Interviewer: The target is a recombinase family protein from Eubacteriales.

Target sequence: MRDKKRCWLYGRVASPDKRALENQMNYLRSFAEKYQLNVVGESQDEASGLTLDRPGLNDFLEAVRQGRADTLLTKDLTRLGRDTMQTAAWITQLNTSGVGVFSVTDLIFWGL

Starting minibinder: QLTFVERLLEEFEQGFPTDPEEFEKFKKLLMEDGGYTEEDAQIAYDVAKEATEEQKKKLIEFLRDFIKVLKKRRKEKEAQQ

This is the structural model for those sequences.
Amino acid sequence: MRDKKRCWLYGRVASPDKRALENQMNYLRSFAEKYQLNVVGESQDEASGLTLDRPGLNDFLEAVRQGRADTLLTKDLTRLGRDTMQTAAWITQLNTSGVGVFSVTDLIFWGL
Amino acid sequence: QLTFVERLLEEFEQGFPTDPEEFEKFKKLLMEDGGYTEEDAQIAYDVAKEATEEQKKKLIEFLRDFIKVLKKRRKEKEAQQ
């Protein structure tokens, strides 16, 4: 009835740590496989969570603008930002545009 | 919206669903009030039933912050009238 969500997998570490990033991405890939989610892209960042303006998130936002992605999948909200209120505001902006956020370990699976 | 998130917080503060009957009430809340598809509601339940107490606590804290964000946005829109 509805088209499948077009999920984008996203991971971040605050400091260079290839193993931690690889573990995050593998976790997300396994989750997406388990629930047969449609994965349309992936990106990663090695950057602080003080701002949401970083290459990996911008890749996702560009994919959204192009109609390629409509859902972000991340392991937990701390991958997005360090400030919960800032992160919540960003999610609210995405939801207003019809873009969903799945944060697995936070139990968030909403496109409000 | 704000009403849905407030109701969701109230339900989780009383306890997470632990059996199929509690899940059916939770699923109804997600679908009727939250606009979830049945598929998304099922995924949410599958993950929630294996959630640790730490994960549940973090969700409750996030919902409280989310409610604050939604109330602030509503107040800002009212002030612009």

Designer: All structures and binding effects here are inferred by computation, not measured.

Interviewer: The first trial is L70Q, in the binder's fourth helix. Does it retain less affinity than the starting design, our baseline?

Designer: No, it is predicted to retain about the same. Leucine and glutamine both only graze target T92, which suggests this position contributes little. The baseline stays.

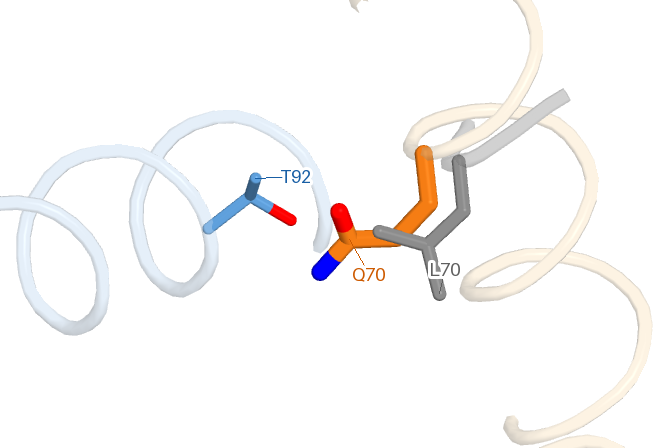
L70Q beside target T92, with the old side chain gray, the new one orange and target residues blue. In every panel, a dashed line is a polar contact in that particular model; some don't hold up in repeat predictions, and the text doesn't count them.

Interviewer: Were the binder to carry L8I+I43K+D65E, how would it fare?

Designer: Likely far worse, with no reliable binding pose. In the baseline, L8 touches target W110, I43 lies against target Y35 and F109, and D65 meets target T84 and M85. Putting a charge against those aromatic rings may be costly, but the changes aren't separated.

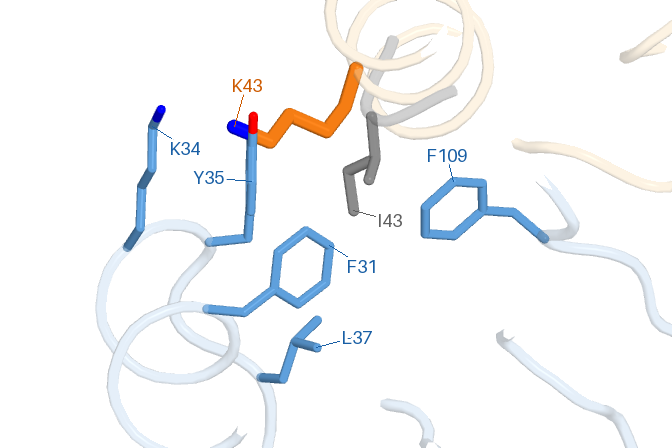
I43K laid onto the baseline pose, near target Y35 and F109.

Interviewer: Could F62L, in helix 4, weaken the interaction?

Designer: Unlikely; it is predicted to strengthen it. Phenylalanine contacts target L77, A88, I108 and W110, while leucine meets L77 and D106. Binder F66 now reaches target I91, and binder V5 reaches W110. Perhaps the smaller hydrophobic side chain lets its neighbors settle better. This becomes the baseline.

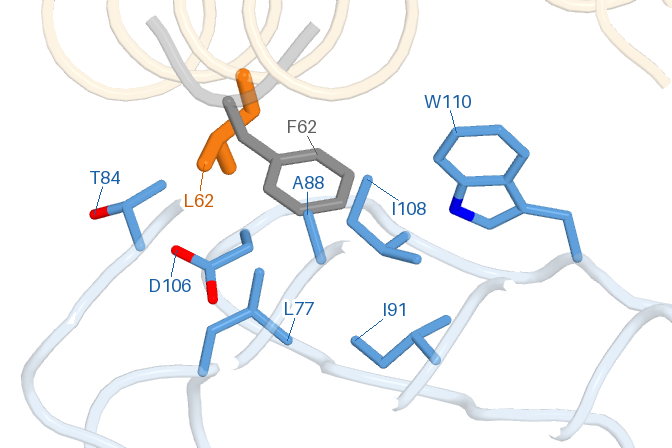
F62L among target L77, A88, D106, I108 and W110.

Interviewer: Does Y36I+T37N, in the loop before helix 3, lower affinity?

Designer: No, predicted affinity is about level. Tyrosine's hydrogen bond to the backbone of target F109 goes, as do its contacts with F109 and L112. Isoleucine meets target W110 instead, possibly compensating, and asparagine brushes target R2. Neither change is kept.

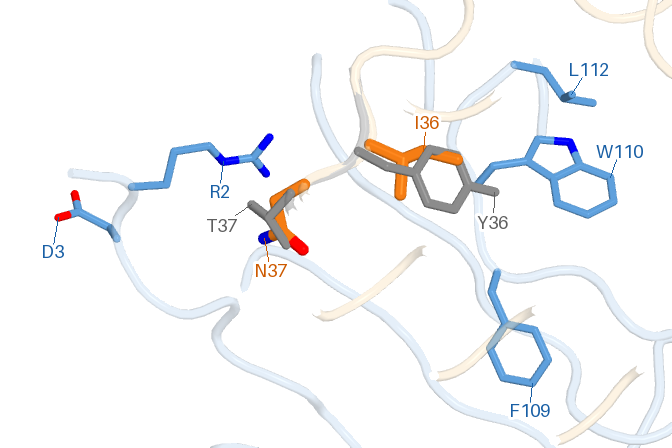
Y36I+T37N near target R2, F109, W110 and L112.

Interviewer: How would V47L+Q55S+R73T, in helices 3 and 4, compare with the baseline?

Designer: Likely worse. Leucine adds target V104 and L107 to valine's F31 and F109. But serine loses glutamine's hydrogen bond to the backbone of target T105, and threonine loses arginine's contact with target T92. The shorter polar side chains may give up more than leucine gains.

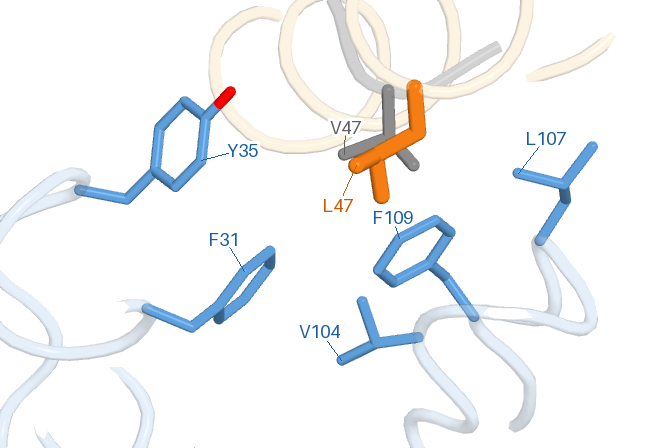
V47L among target F31, V104, L107 and F109.

Interviewer: Could A44S+L62M+L70V, in the same helices, weaken binding?

Designer: Yes, it likely does. Alanine rests against target F109, whereas serine only skims target F102 and L107; a hydroxyl may suit that nonpolar patch poorly. Methionine keeps target L77 but loses D106, and position 70 remains marginal.

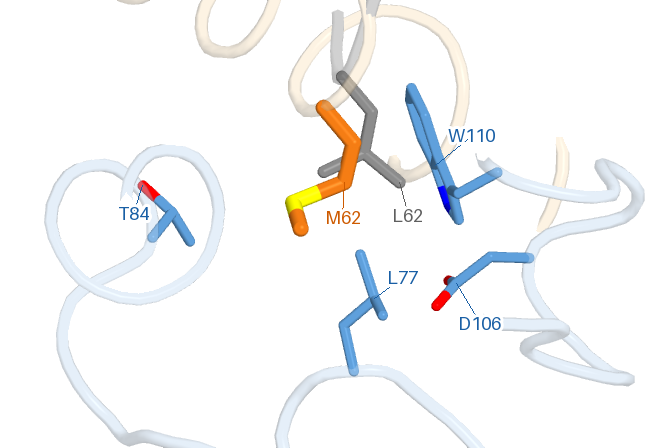
L62M near target L77 and D106.

Interviewer: Does Y36V+A44G+A51Y, in and around helix 3, retain less affinity?

Designer: Yes, less is predicted. Where alanine met only target L107, the new tyrosine spans T105 to L107 and makes backbone hydrogen bonds. But valine and glycine largely release target F109, as does binder V47. That loss plausibly outweighs the gain, and glycine can also destabilize a helix.

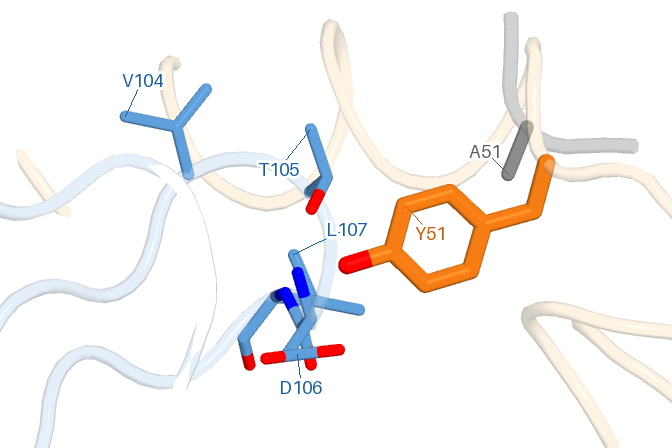
A51Y beside target T105, D106 and L107.

Interviewer: Were helices 3 and 4 to carry D46E+L63N+L70F, what would happen?

Designer: Binding would likely be far worse. Glutamate turns a contact with target Y35 into a hydrogen bond, and phenylalanine sits more firmly against target T92. Asparagine, however, abandons leucine's contact with target W110. I suspect that hydrophobic loss, though the binder's Q55 hydrogen bond also disappears.

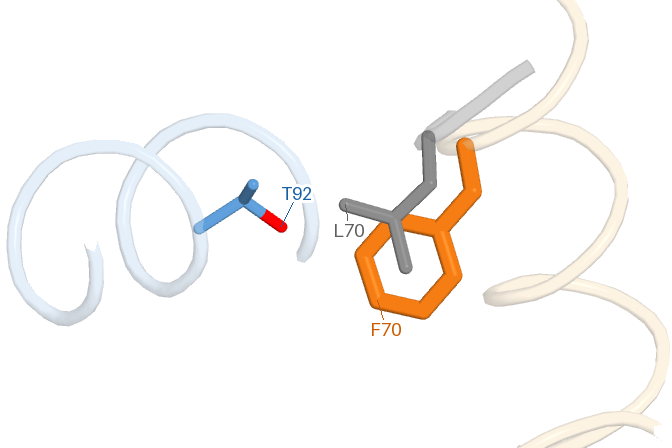
L70F beside target T92.

Interviewer: Could F4Y+V47I, in helices 1 and 3, weaken the interaction?

Designer: Yes, that is the prediction. Tyrosine reaches target W110, which phenylalanine didn't hold, and isoleucine keeps valine's partners, target F31 and F109. Meanwhile binder V5 loses W110 and binder D46 loses target Y35. These exchanges don't clearly explain the drop.

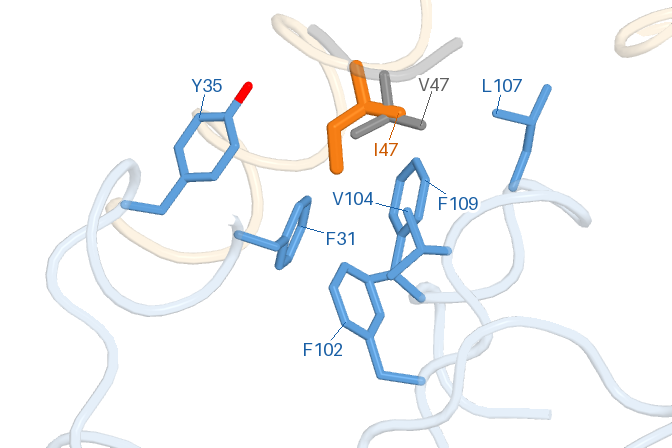
V47I near target F31 and F109.

Interviewer: Does F4H+L59I+D65E, in helices 1 and 4, hold less affinity?

Designer: Yes, less is expected. Position 4 stays off the target, isoleucine adds target D106 to leucine's L107, and glutamate keeps target T84 and M85. Farther away, binder D40 and V47 lose contact with target K5 and F31, respectively. No single cause stands out.

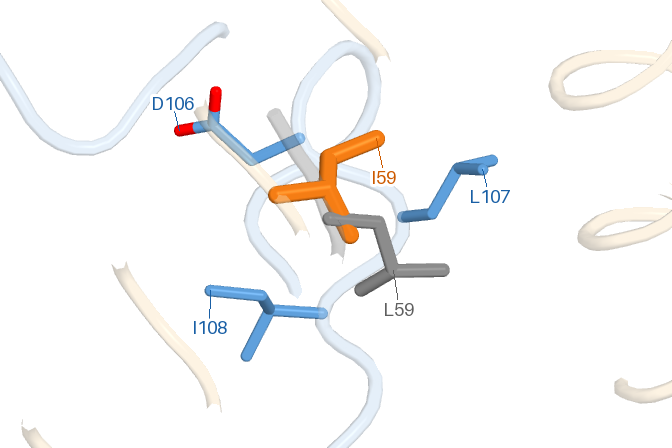
L59I beside target D106 and L107.

Interviewer: How would F4W+L62D+F66D, again in helices 1 and 4, fare?

Designer: Likely far worse; no dependable pose emerges. F4 has no lasting target contact, but L62 meets target L77 and D106, and F66 covers target A88, I91 and W110. Burying carboxylates on this mostly hydrophobic surface, near an existing negative charge, is probably very costly.

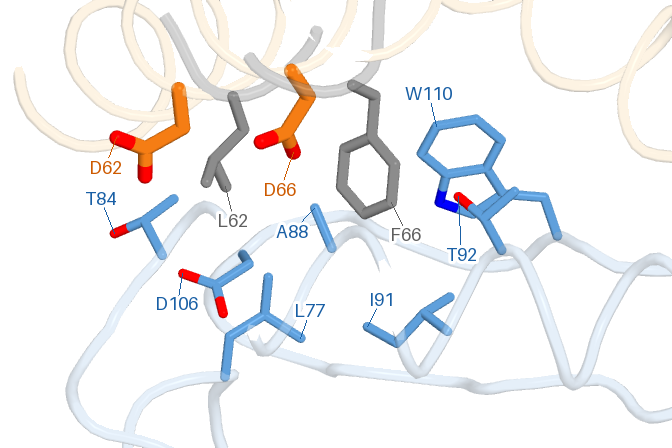
L62D+F66D laid onto the baseline pose, near target L77, I91, D106 and W110.

Interviewer: Could K58R+D65V, both in helix 4, weaken binding?

Designer: Unlikely; it should strengthen predicted binding. Arginine just reaches target T84 and D106, where lysine made no lasting contact. Valine keeps aspartate's partners, target T84 and M85, and a nonpolar side chain plausibly suits the methionine better. Binder L62 also gains target I108. Either change could be responsible, and both enter the baseline.

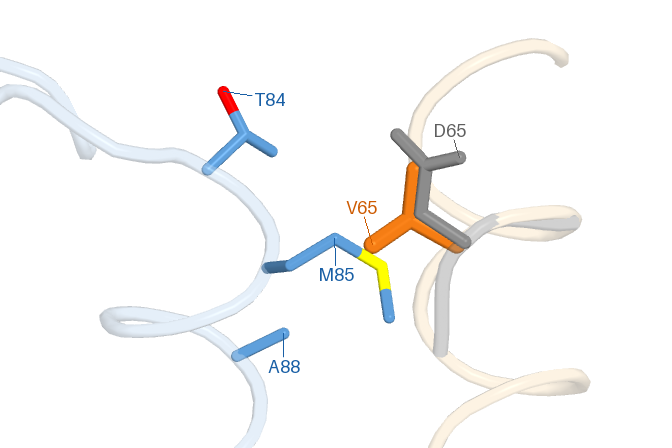
D65V beside target T84, M85 and A88.

Interviewer: Does Y36L+V69M+R73N, in the loop and helix 4, retain less affinity?

Designer: Yes, the prediction is less. Leucine still touches target F109 but cannot make tyrosine's side-chain hydrogen bonds, and the bond to F109 goes. Methionine keeps target M85 and A89 while losing A88 and T92, and asparagine drops arginine's hydrogen bond to target Q93. Binder F66 also loses target I108 and W110, so helix 4 may sit less snugly.

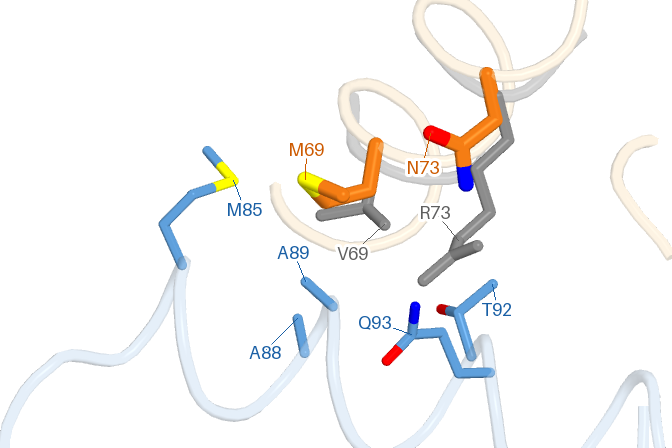
V69M+R73N along target M85, A88, A89, T92 and Q93.

Interviewer: Were helix 4 to carry K68I, how would the binder compare?

Designer: Likely on par. Both side chains lie against target M85, so lysine's carbon chain may already supply what isoleucine offers. The baseline is unchanged.

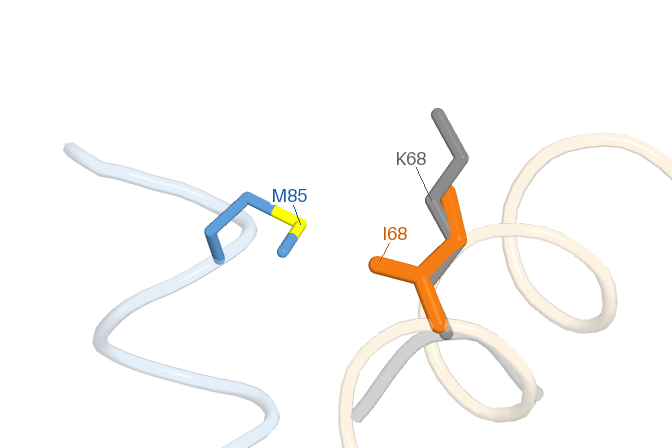
K68I beside target M85.

Interviewer: Could V65A+F66L+V69A, along that helix, weaken the interaction?

Designer: Yes, likely by a large margin. A65 only grazes target T84 and M85. L66 keeps target A88 and I91 but loses T92, I108 and W110, and A69 holds only A88, giving up M85, A89 and T92. All remain nonpolar, so the problem is probably too little bulk.

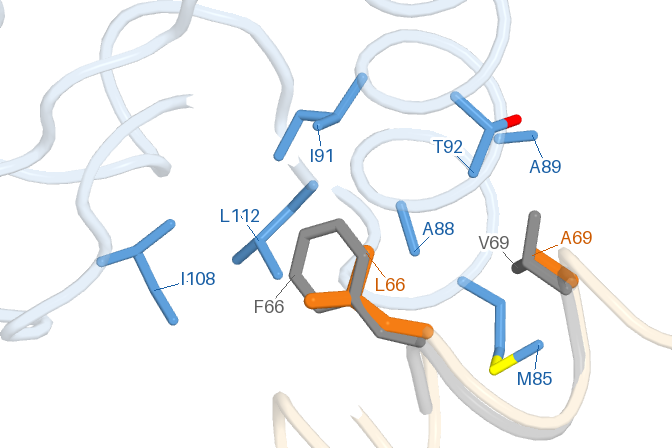
F66L+V69A near target M85, A88, A89, I91, T92 and I108.

Interviewer: Does Q1M+Y45S+K68E, at the N-terminus and in helices 3 and 4, retain less affinity?

Designer: No, it is predicted to hold more. Methionine trades glutamine's hydrogen bond with target N95 for contact with target W110, whose broad ring suits a flexible nonpolar chain. Position 45 stays off the target, and glutamate meets target M85 as lysine did. Methionine is a plausible contributor but isn't tested alone. All three join the baseline.

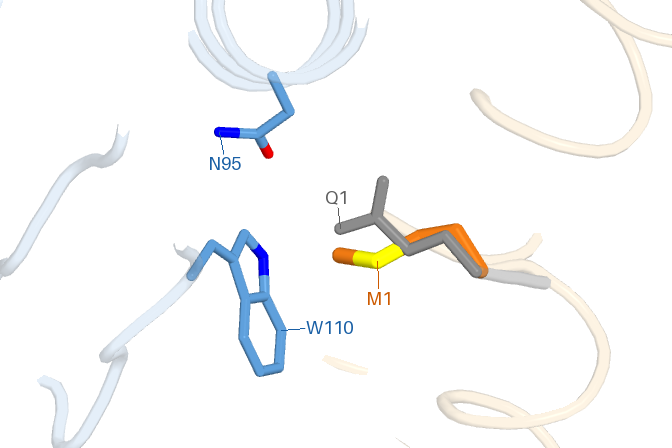
Q1M near target N95 and W110.

Interviewer: How would V5A+L59H, in helices 1 and 4, fare?

Designer: Likely worse. Alanine loses valine's light touch on target W110. Histidine keeps leucine's contact with target L107 and adds hydrogen bonds to the backbone of D106 and L107, while binder Q55 loses its bond to target T105. The new bonds apparently don't cover the costs.

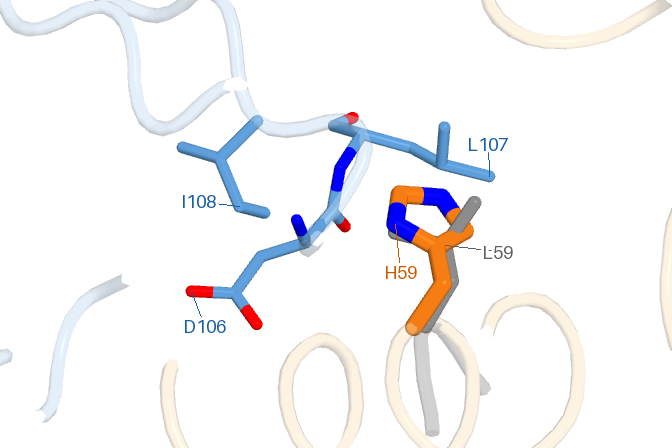
L59H beside target D106 and L107.

Interviewer: Could L59H+R73E, both in helix 4, weaken binding?

Designer: Unlikely; it is expected to stay similar, so the baseline stands. Histidine makes the same backbone bonds. Arginine touched target T92 and hydrogen-bonded to Q93; glutamate bonds to both. So either V5A drove the previous drop, or R73E offsets a cost of histidine.

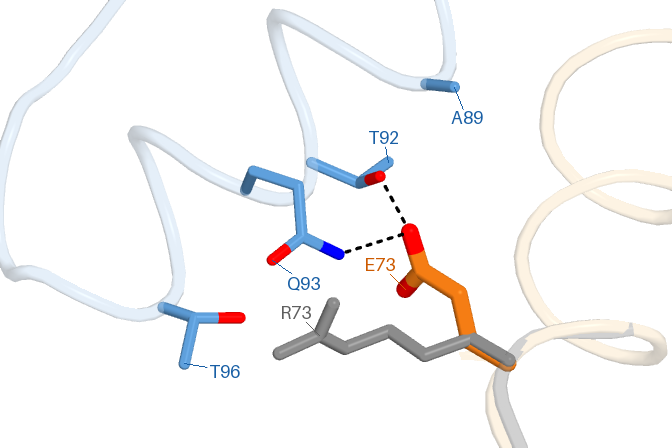
R73E near target T92 and Q93.

Interviewer: Does L63A+F66K+R73M, also in helix 4, retain less affinity?

Designer: Yes, far less is predicted. Alanine loses target W110. Lysine exchanges phenylalanine's contacts with target A88, I91 and W110 for a hydrogen bond to N95, and methionine keeps target T92 but loses the Q93 bond. Binder M1 and L8 also leave W110, suggesting the hydrophobic cluster around it comes apart.

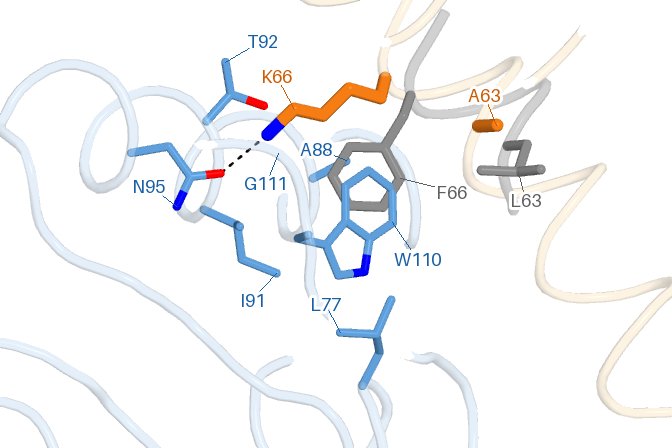
L63A+F66K near target A88, I91, N95 and W110.

Interviewer: Which design comes out best overall?

Designer: The one carrying Q1M+Y45S+K58R+F62L+D65V+K68E. It is predicted to bind far better than the start, with a confidently modelled interface.

Final sequence: MLTFVERLLEEFEQGFPTDPEEFEKFKKLLMEDGGYTEEDAQIASDVAKEATEEQKKRLIELLRVFIEVLKKRRKEKEAQQ

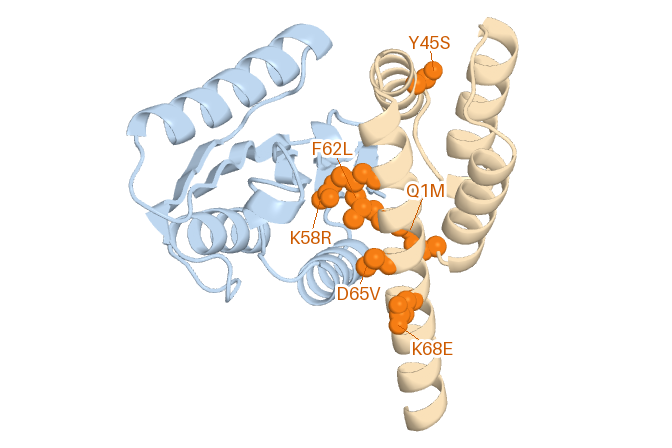
The final complex, with the target pale blue, the binder pale orange and side chains that differ from the start as orange spheres.

Interviewer: What does this target want from a binder?

Designer: The predictions favor a well-filled hydrophobic face. Binder M1, L8, L63 and F66 gather around target W110, with F66 also covering A88 and I91. Leucine is preferred to phenylalanine at 62, by target L77, and valines at 65 and 69 suit the surface around target M85. Binder I43, A44, V47 and L59 supply nonpolar contact across target F31, Y35, L107 and F109.

Polar contacts complete the modelled interface. Binder Y36 and Q55 hydrogen-bond to the backbone of target F109 and T105, and binder R73 to target Q93. Binder D40 and R58 form salt bridges with target K5 and D106. Positions 68 and 70 look tolerant.

The predictions disfavor charge at 43, 62 or 66, polar or tiny residues at 63, and shrinking 65, 66 and 69 together, though each warning comes from combined changes. Extra hydrogen bonds don't appear to repay lost hydrophobic contact.